Engineer: The target is a reactive intermediate/imine deaminase from unclassified Acidobacteriota. The site spans several loops and part of a helix, and the binder is a nanobody.

Target sequence: MPFSDAILSGNTLYLAGRLGLDPKTGKAPEQIEEEIKNLLDGEKAVLAQAGMSMDDLVYVQIACTDLALFEKFNPIYKSYFTTKDMPAREFIGAGSLLRGGHFELQAIAVKK

Starting nanobody: EVQLVESGGGLVQAGGSLRLSCVASGITFINRMMAWYRQPPGNERDWVATIEVGLTYYADSVKGRFTVSRDNAKNTLYLQMNSLEPEDTATYYCWDFDLEIWGQGTLVTVSS

Modelled complex:
């Protein structure tokens, strides 16, 4: 069953959903802040492969298994952007995510 | 029945190179999250590298010297090991994070 980390169509990059797994274990780390950083570092790395940065994101969807975690997520998320023009965002609840993940992020980027 | 078989190990002098292979039977490797681990003599298994869709990760001790890759057509995971050091001596294992199975391992001995 093939799927891609991202699809580049013209100047638009469609990023697949990603979890914040520990690459050593393939599971979510115990510390929620580490999980959030793993997730965002992964997205940043995929963007960099396409010559883009987090500031090129225009739309972000985050599925989260416990919406109380929003307060921990949001400050770390903001720290990954240098622009004040943040992407459009949806932050929604999900029943569960694979491999014990608490967050899954899907996004669209446009190279300017 | 799914099996992972590592090969390509051997005796090499410090500064040399080896390429390890891991072949799966019973499944297709495409886009699976997989890793290489190693077990030095008399020690615990240590994480070496992980490959997932679009991203690779490395332990600090091997970064810049080892490269994990895969060939979907051959259903094979690779570990290219360059600039080998005696501390790289270990039995090397491949690992699939979904199946959670180990192969038999392939022994790498690096002489000074």
């Amino acid at each position: 069953m093939p799927f891609s980390d991202a699809i580049l169509s013209g100047n638009t990059l469609y990023l697949a959903g990603r979890l914040g797994l520990d690459p050593k274990t393939g599971k979510a780390p115990e510390q929620i802040e580490e999980e959030i950083k793993n997730l965002l570092d992964g997205e940043k790395a995929v963007l960099a492969q396409a010559g883009m940065s987090m500031d090129d994101l225009v739309y972000v969807q985050i599925a989260c298994t416990d919406l109380a975690l929003f307060e921990k997520f949001n400050p770390i998320y903001k720290s990954y952007f240098t622009t004040k023009d943040m992407p459009a965002r949806e932050f929604i609840g999900a029943g569960s995510l694979l491999r014990g993940g608490h967050f899954e992020l899907q996004a669209i980027a446009v190279k300017k | 029945e799914v099996q992972l078989v590592e090969s390509g190990g051997g005796l090499v002098q410090a500064g040399g190179s080896l390429r390890l292979s891991c072949v799966a039977s019973g499944i297709t490797f495409i886009n699976r999250m997989m890793a290489w681990y190693r077990q030095p003599p008399g020690n615990e298994r240590d994480w070496v590298a992980t490959i997932e869709v679009g991203l690779t990760y490395y332990a600090d001790s091997v970064k810049g010297r080892f490269t994990v890759s895969r060939d979907n057509a051959k259903n094979t995971l690779y570990l290219q090991m360059n600039s080998l050091e005696p501390e790289d001596t270990a039995t090397y294992y491949c690992w699939d994070f979904d199946l959670e199975i180990w192969g038999q391992g392939t022994l790498v001995t690096v002489s000074s």

How do they meet?

Analyst: With each chain numbered sequentially rather than by an antibody scheme, binder M33, Y37, W47, T50, Y57 and F97 gather around the target's P23 to G26 loop. Binder E52 and D98 form salt bridges with target R18 and R99 respectively, while binder N31 and V53 lie near the target's N-terminus. All structures and outcomes here come from computation, not experiment.

Engineer: The first trial is N31Y, in CDR1. Would it outcompete the starting design?

Analyst: Plausibly not; they look evenly matched in the predictions. Asparagine's hydrogen bond to the target's F3 backbone gives way to tyrosine packing against target S4, and the binder's V53 backbone gains a hydrogen bond to target R18. These changes may cancel out. The starting nanobody remains the working design.

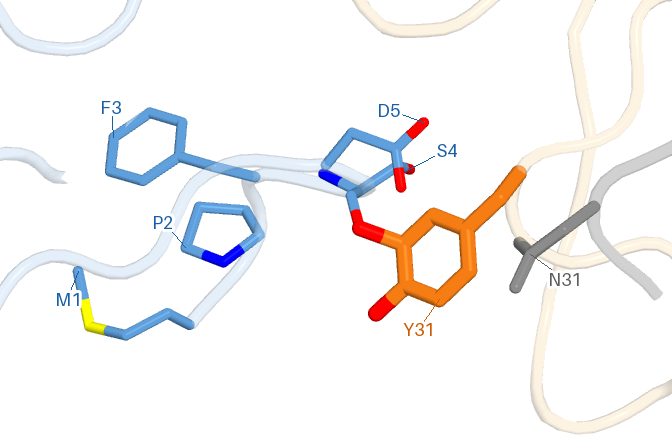
N31Y beside target M1 to D5, with the old side chain gray, the new one orange and target residues blue. In every panel, a dashed line is a polar contact in that particular model; some don't hold up in repeat predictions, and the text doesn't count them.

Engineer: Does the nanobody bind better with I30S/Y57W?

Analyst: Yes, it is predicted to, and this becomes the working design. In CDR1, S30 grazes target D5, where I30 has no steady contact. In CDR2, W57 lies against target P23 as tyrosine does, and its larger ring may cover the proline better, though neither mutation is tested alone. Binder M33, G54 and L55 lose contacts with target G26, Q49 and G42, respectively.

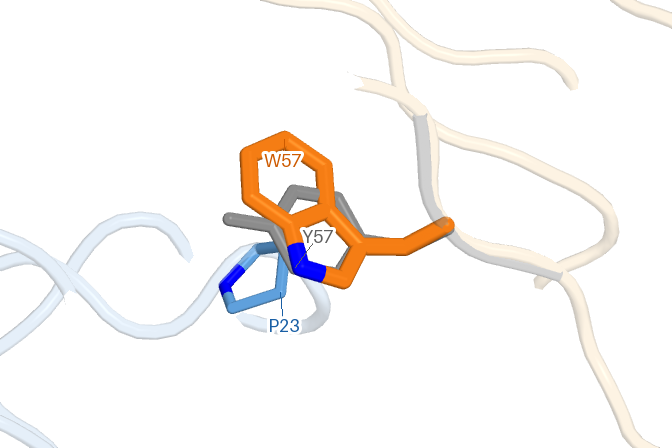
Y57W beside target P23, with the old binder laid onto the new pose.

Engineer: Is N31Y an upgrade on this new background?

Analyst: No, it's a predicted downgrade. Binder N31 now hydrogen-bonds to target Q49, and tyrosine trades that for packing on target F3 and S4. The same mutation probably costs more here because the asparagine has a different job.

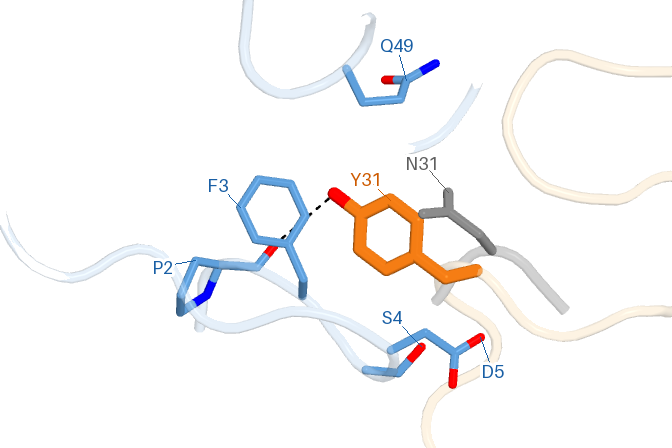
N31Y near target F3, S4, D5 and Q49.

Engineer: Would V53I, in CDR2, outcompete the working design?

Analyst: Plausibly not; they are modelled as about equal, so valine stays. Binder V53 now rests on A45, V46 and Q49 of the target helix, and isoleucine meets the same residues. Both are branched and nonpolar, and the extra carbon seems to add little.

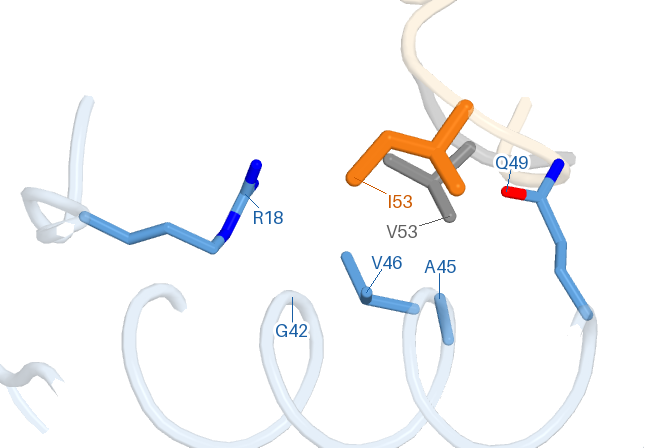
V53I with target A45, V46 and Q49.

Engineer: Does F97I, in CDR3, make it bind better?

Analyst: No, predicted binding is about the same, and F97 stays. The ring spans target K24, T25 and G26, whereas isoleucine reaches only G26. A new backbone hydrogen bond from binder D98 to target R99 may offset the lost packing.

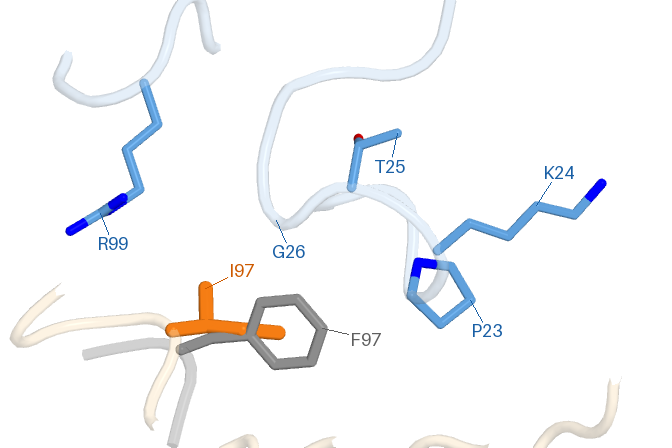
F97I beside target P23 to G26 and R99.

Engineer: Is S30H an upgrade?

Analyst: Yes, it's a predicted upgrade, and H30 joins the working design. Like serine, histidine only brushes target D5. Binder D98 gains a backbone hydrogen bond to target R99, but that also appears with F97I without a net benefit, so the contacts don't clearly explain the gain.

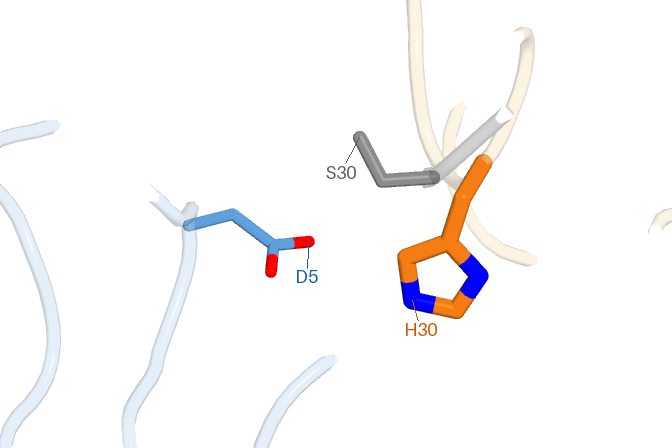
S30H beside target D5.

Engineer: Would H30K/N31L outcompete the working design?

Analyst: No, it would be expected to lose. Lysine gives up histidine's light touch on target D5. Binder N31 now hydrogen-bonds to target D5 and Q49, while leucine keeps only the packing on D5. Losing the polar amide is a likely cause, though this trial can't separate the mutations.

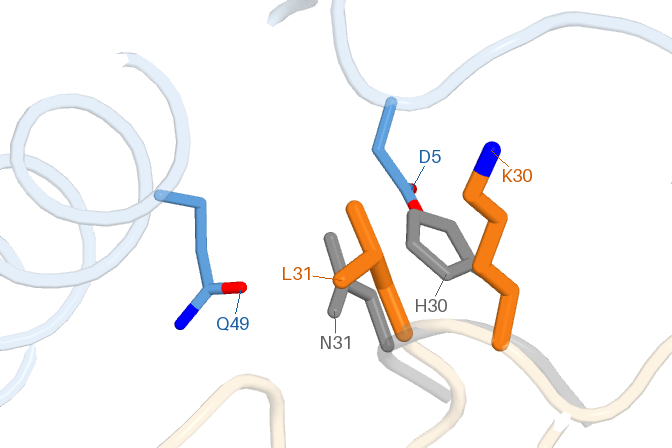
H30K/N31L with target D5 and Q49.

Engineer: Does it bind better with E52D, in CDR2?

Analyst: Yes, predicted binding improves, and D52 is carried forward. Both acids form a salt bridge with target R18, so the contacts alone don't explain it. Aspartate is one carbon shorter and may hold the charge in place with less flexibility to lose on binding.

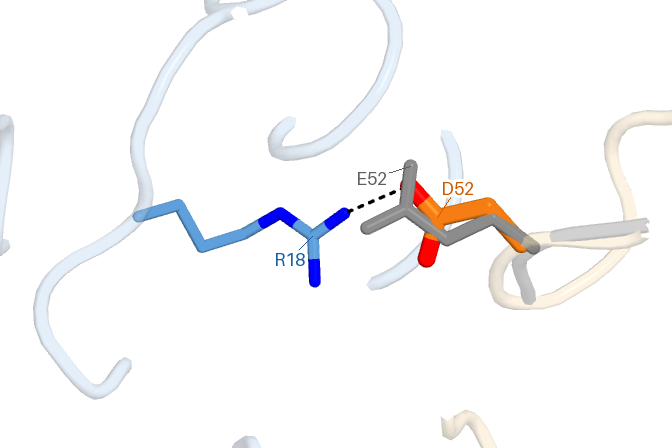
E52D beside target R18.

Engineer: Is V53G an upgrade?

Analyst: No, it's computed to be a downgrade. Glycine loses valine's packing on target A45, V46 and Q49 and just skims D5. Binder N31 loses its bonds to target D5 and Q49 and turns to the F3 backbone. Binder H30 gains a backbone bond to target M1, and binder M33 reaches target G26, but these apparently cannot replace the hold on the helix.

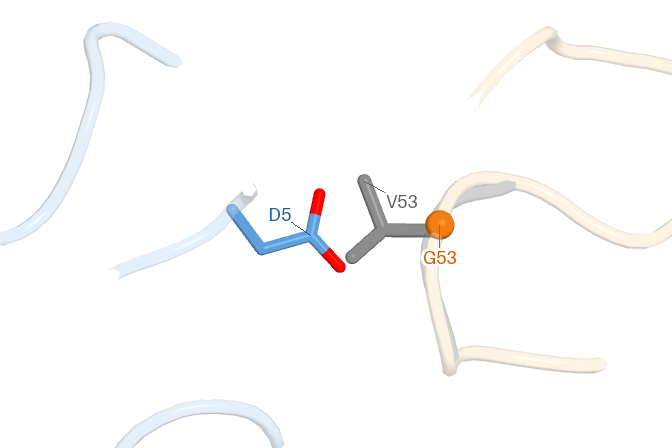
V53G near target D5, with the old binder laid onto the new pose.

Engineer: Would T50Y/E100Y outcompete the working design?

Analyst: No, it is predicted to lose heavily. In the working design, T50 of CDR2 packs against target P23 and hydrogen-bonds to its backbone, while E100 of CDR3 forms a salt bridge with target R99. The variant can't be placed reliably, so its contacts are unknown. Crowding at the loop, the lost charge, or both could be responsible.

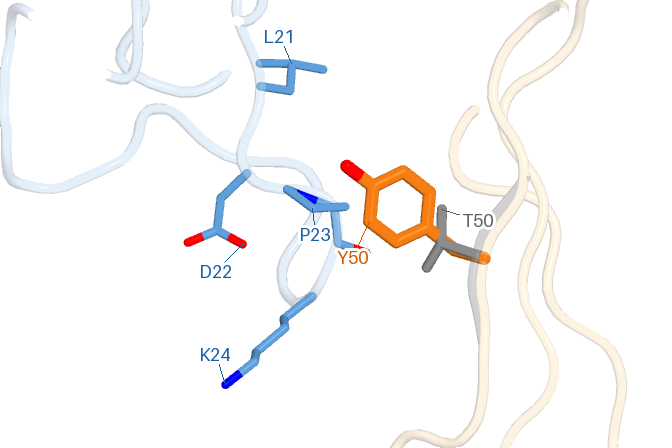
T50Y beside target L21 to K24, with the variant laid onto the earlier design's pose.

Engineer: Does it bind better with V53Q/F97E?

Analyst: No, predicted binding is far worse. Glutamine keeps target V46 but leaves A45 and Q49 for R18 and D5, hydrogen-bonding to D5 as binder N31 loses that partner. Glutamate leaves target K24 to G26 for L21 and R99, keeping the backbone bond to R99. Binder R32, W95 and E100 gain contacts, seemingly too little to compensate for making two nonpolar side chains polar. Either mutation could dominate.

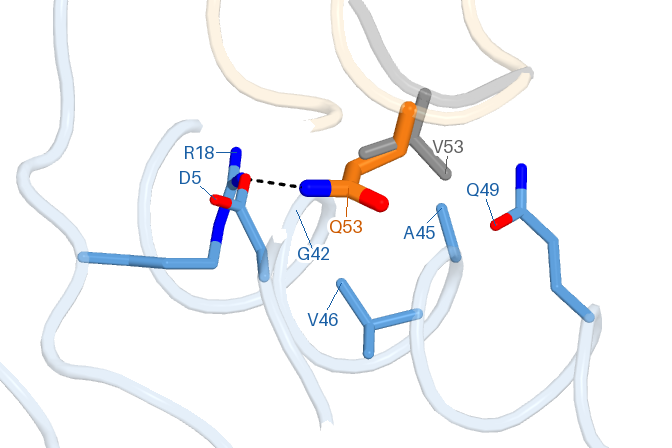
V53Q among target D5, R18, A45, V46 and Q49.

Engineer: Is N31S/D52N an upgrade?

Analyst: No, it's a large predicted downgrade. Serine keeps the hydrogen bond to target D5 but loses the one to Q49. N52 has nearly aspartate's shape without its charge, and the salt bridge with target R18 fades to a glancing contact. Both losses plausibly matter.

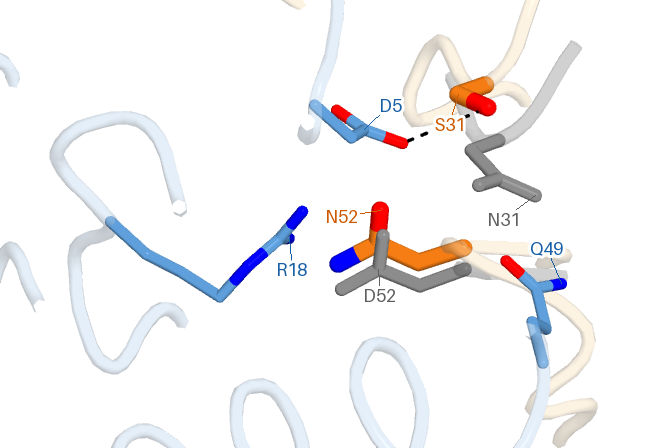
N31S/D52N with target D5, R18 and Q49.

Engineer: Would H30G/V53A outcompete the working design?

Analyst: No, the predictions put it far behind. Glycine loses the faint contact with target D5, and alanine only grazes target R18 and Q49 where valine sits against the helix. Alanine is probably too small, in line with V53G, although H30G may contribute.

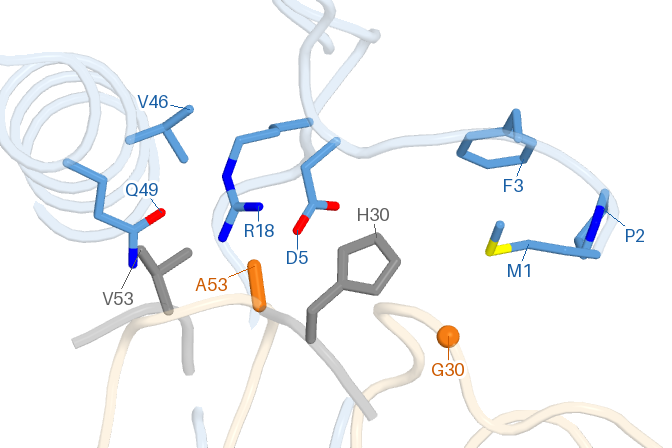
H30G/V53A with target residues including D5, R18, V46 and Q49.

Engineer: Does it bind better with V53D?

Analyst: No, it is modelled as far worse. The pose shifts, and aspartate leaves the helix for target S4 and D5, bonding to the D5 backbone while close to that residue's negative charge. Binder N31 loses its bonds to target D5 and Q49. Repulsion and lost packing likely outweigh the contacts that binder M33 and G54 regain.

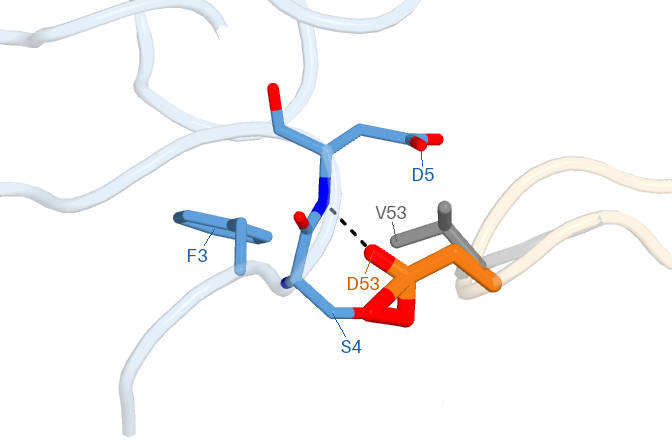
V53D near target F3, S4 and D5, with the old binder laid onto the new pose.

Engineer: Is N31L alone an upgrade?

Analyst: No, it's a predicted downgrade. Leucine touches target D5 and Q49, but its side chain cannot hydrogen-bond to them, and binder F97 slips off target K24. Since leucine is near asparagine in size, this suggests that polar bonding matters more here than filling space.

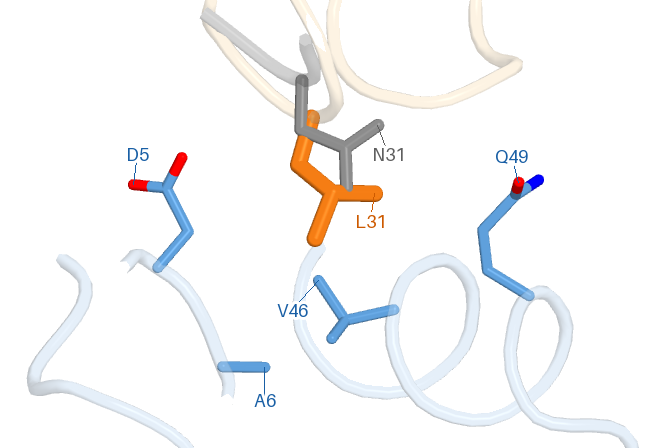
N31L with target D5, A6, V46 and Q49.

Engineer: Would M33F, in CDR1, outcompete the working design?

Analyst: Plausibly not; they look level in the predictions, so M33 stays. Phenylalanine keeps methionine's packing on target L21 and P23 and adds G26. Either hydrophobic side chain seems to suit this loop, with no evident benefit from the added contact.

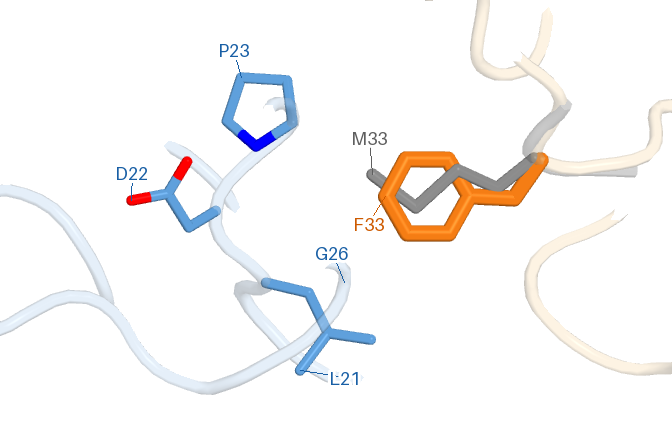
M33F beside target L21, D22, P23 and G26.

Engineer: Does it bind better with V53Y?

Analyst: No, computed binding is far worse. Tyrosine keeps target V46 and Q49, loses A45, and extends to R18 and D5. It hydrogen-bonds to D5, while binder N31 loses its bonds to target D5 and Q49. As with glutamine, a longer side chain with a polar tip may displace N31 from its partner.

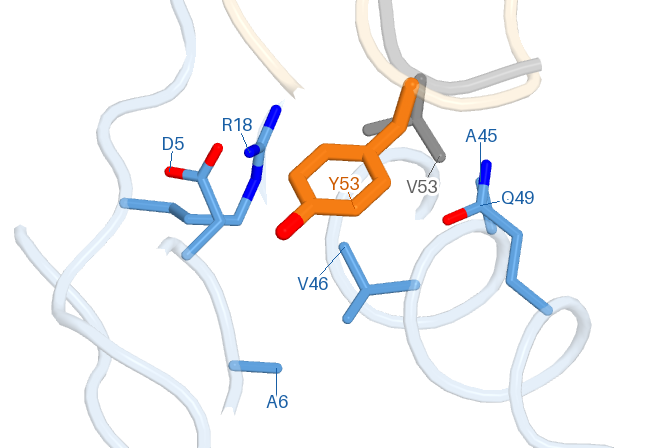
V53Y among target D5, R18, A45, V46 and Q49.

Engineer: Which design comes out best overall?

Analyst: The one carrying I30H/E52D/Y57W. It is predicted to bind far better than the start, with moderate confidence in the modelled interface.

Final sequence: EVQLVESGGGLVQAGGSLRLSCVASGITFHNRMMAWYRQPPGNERDWVATIDVGLTWYADSVKGRFTVSRDNAKNTLYLQMNSLEPEDTATYYCWDFDLEIWGQGTLVTVSS

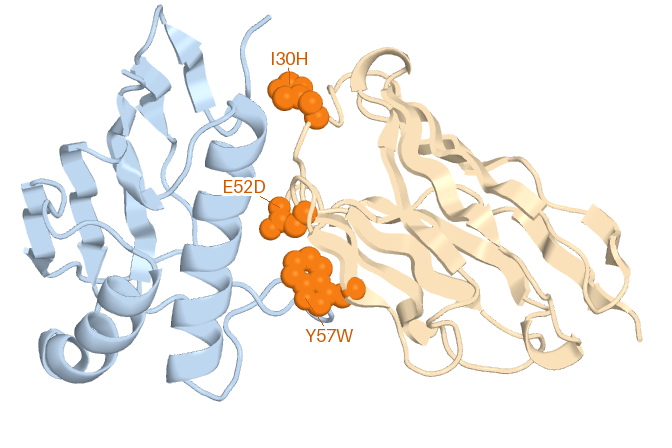
The final complex, with the target pale blue, the binder pale orange and the side chains of I30H/E52D/Y57W as orange spheres.

Engineer: What does this target want from a binder?

Analyst: The predictions favor a compact, branched, nonpolar side chain at binder position 53, valine or isoleucine, against target A45, V46 and Q49. They favor asparagine at 31, hydrogen-bonding to target D5 and Q49, and a short acid at 52 facing target R18. Histidine is preferred to serine at 30, for unclear reasons.

Around the target's L21 to G26 loop, the favored design packs M33, W47, W57 and F97, while its Y37 and T50 bond to the loop's backbone. Phenylalanine at 33 or isoleucine at 97 serves about as well. Binder D98 and E100 pair with target R99.

The predictions argue against glycine, aspartate or tyrosine at 53, and against leucine or tyrosine at 31. With less certainty, because those mutations come in pairs, they also discourage alanine or glutamine at 53, removing the charge at 52 or 100, a bulky ring at 50 and an acid at 97.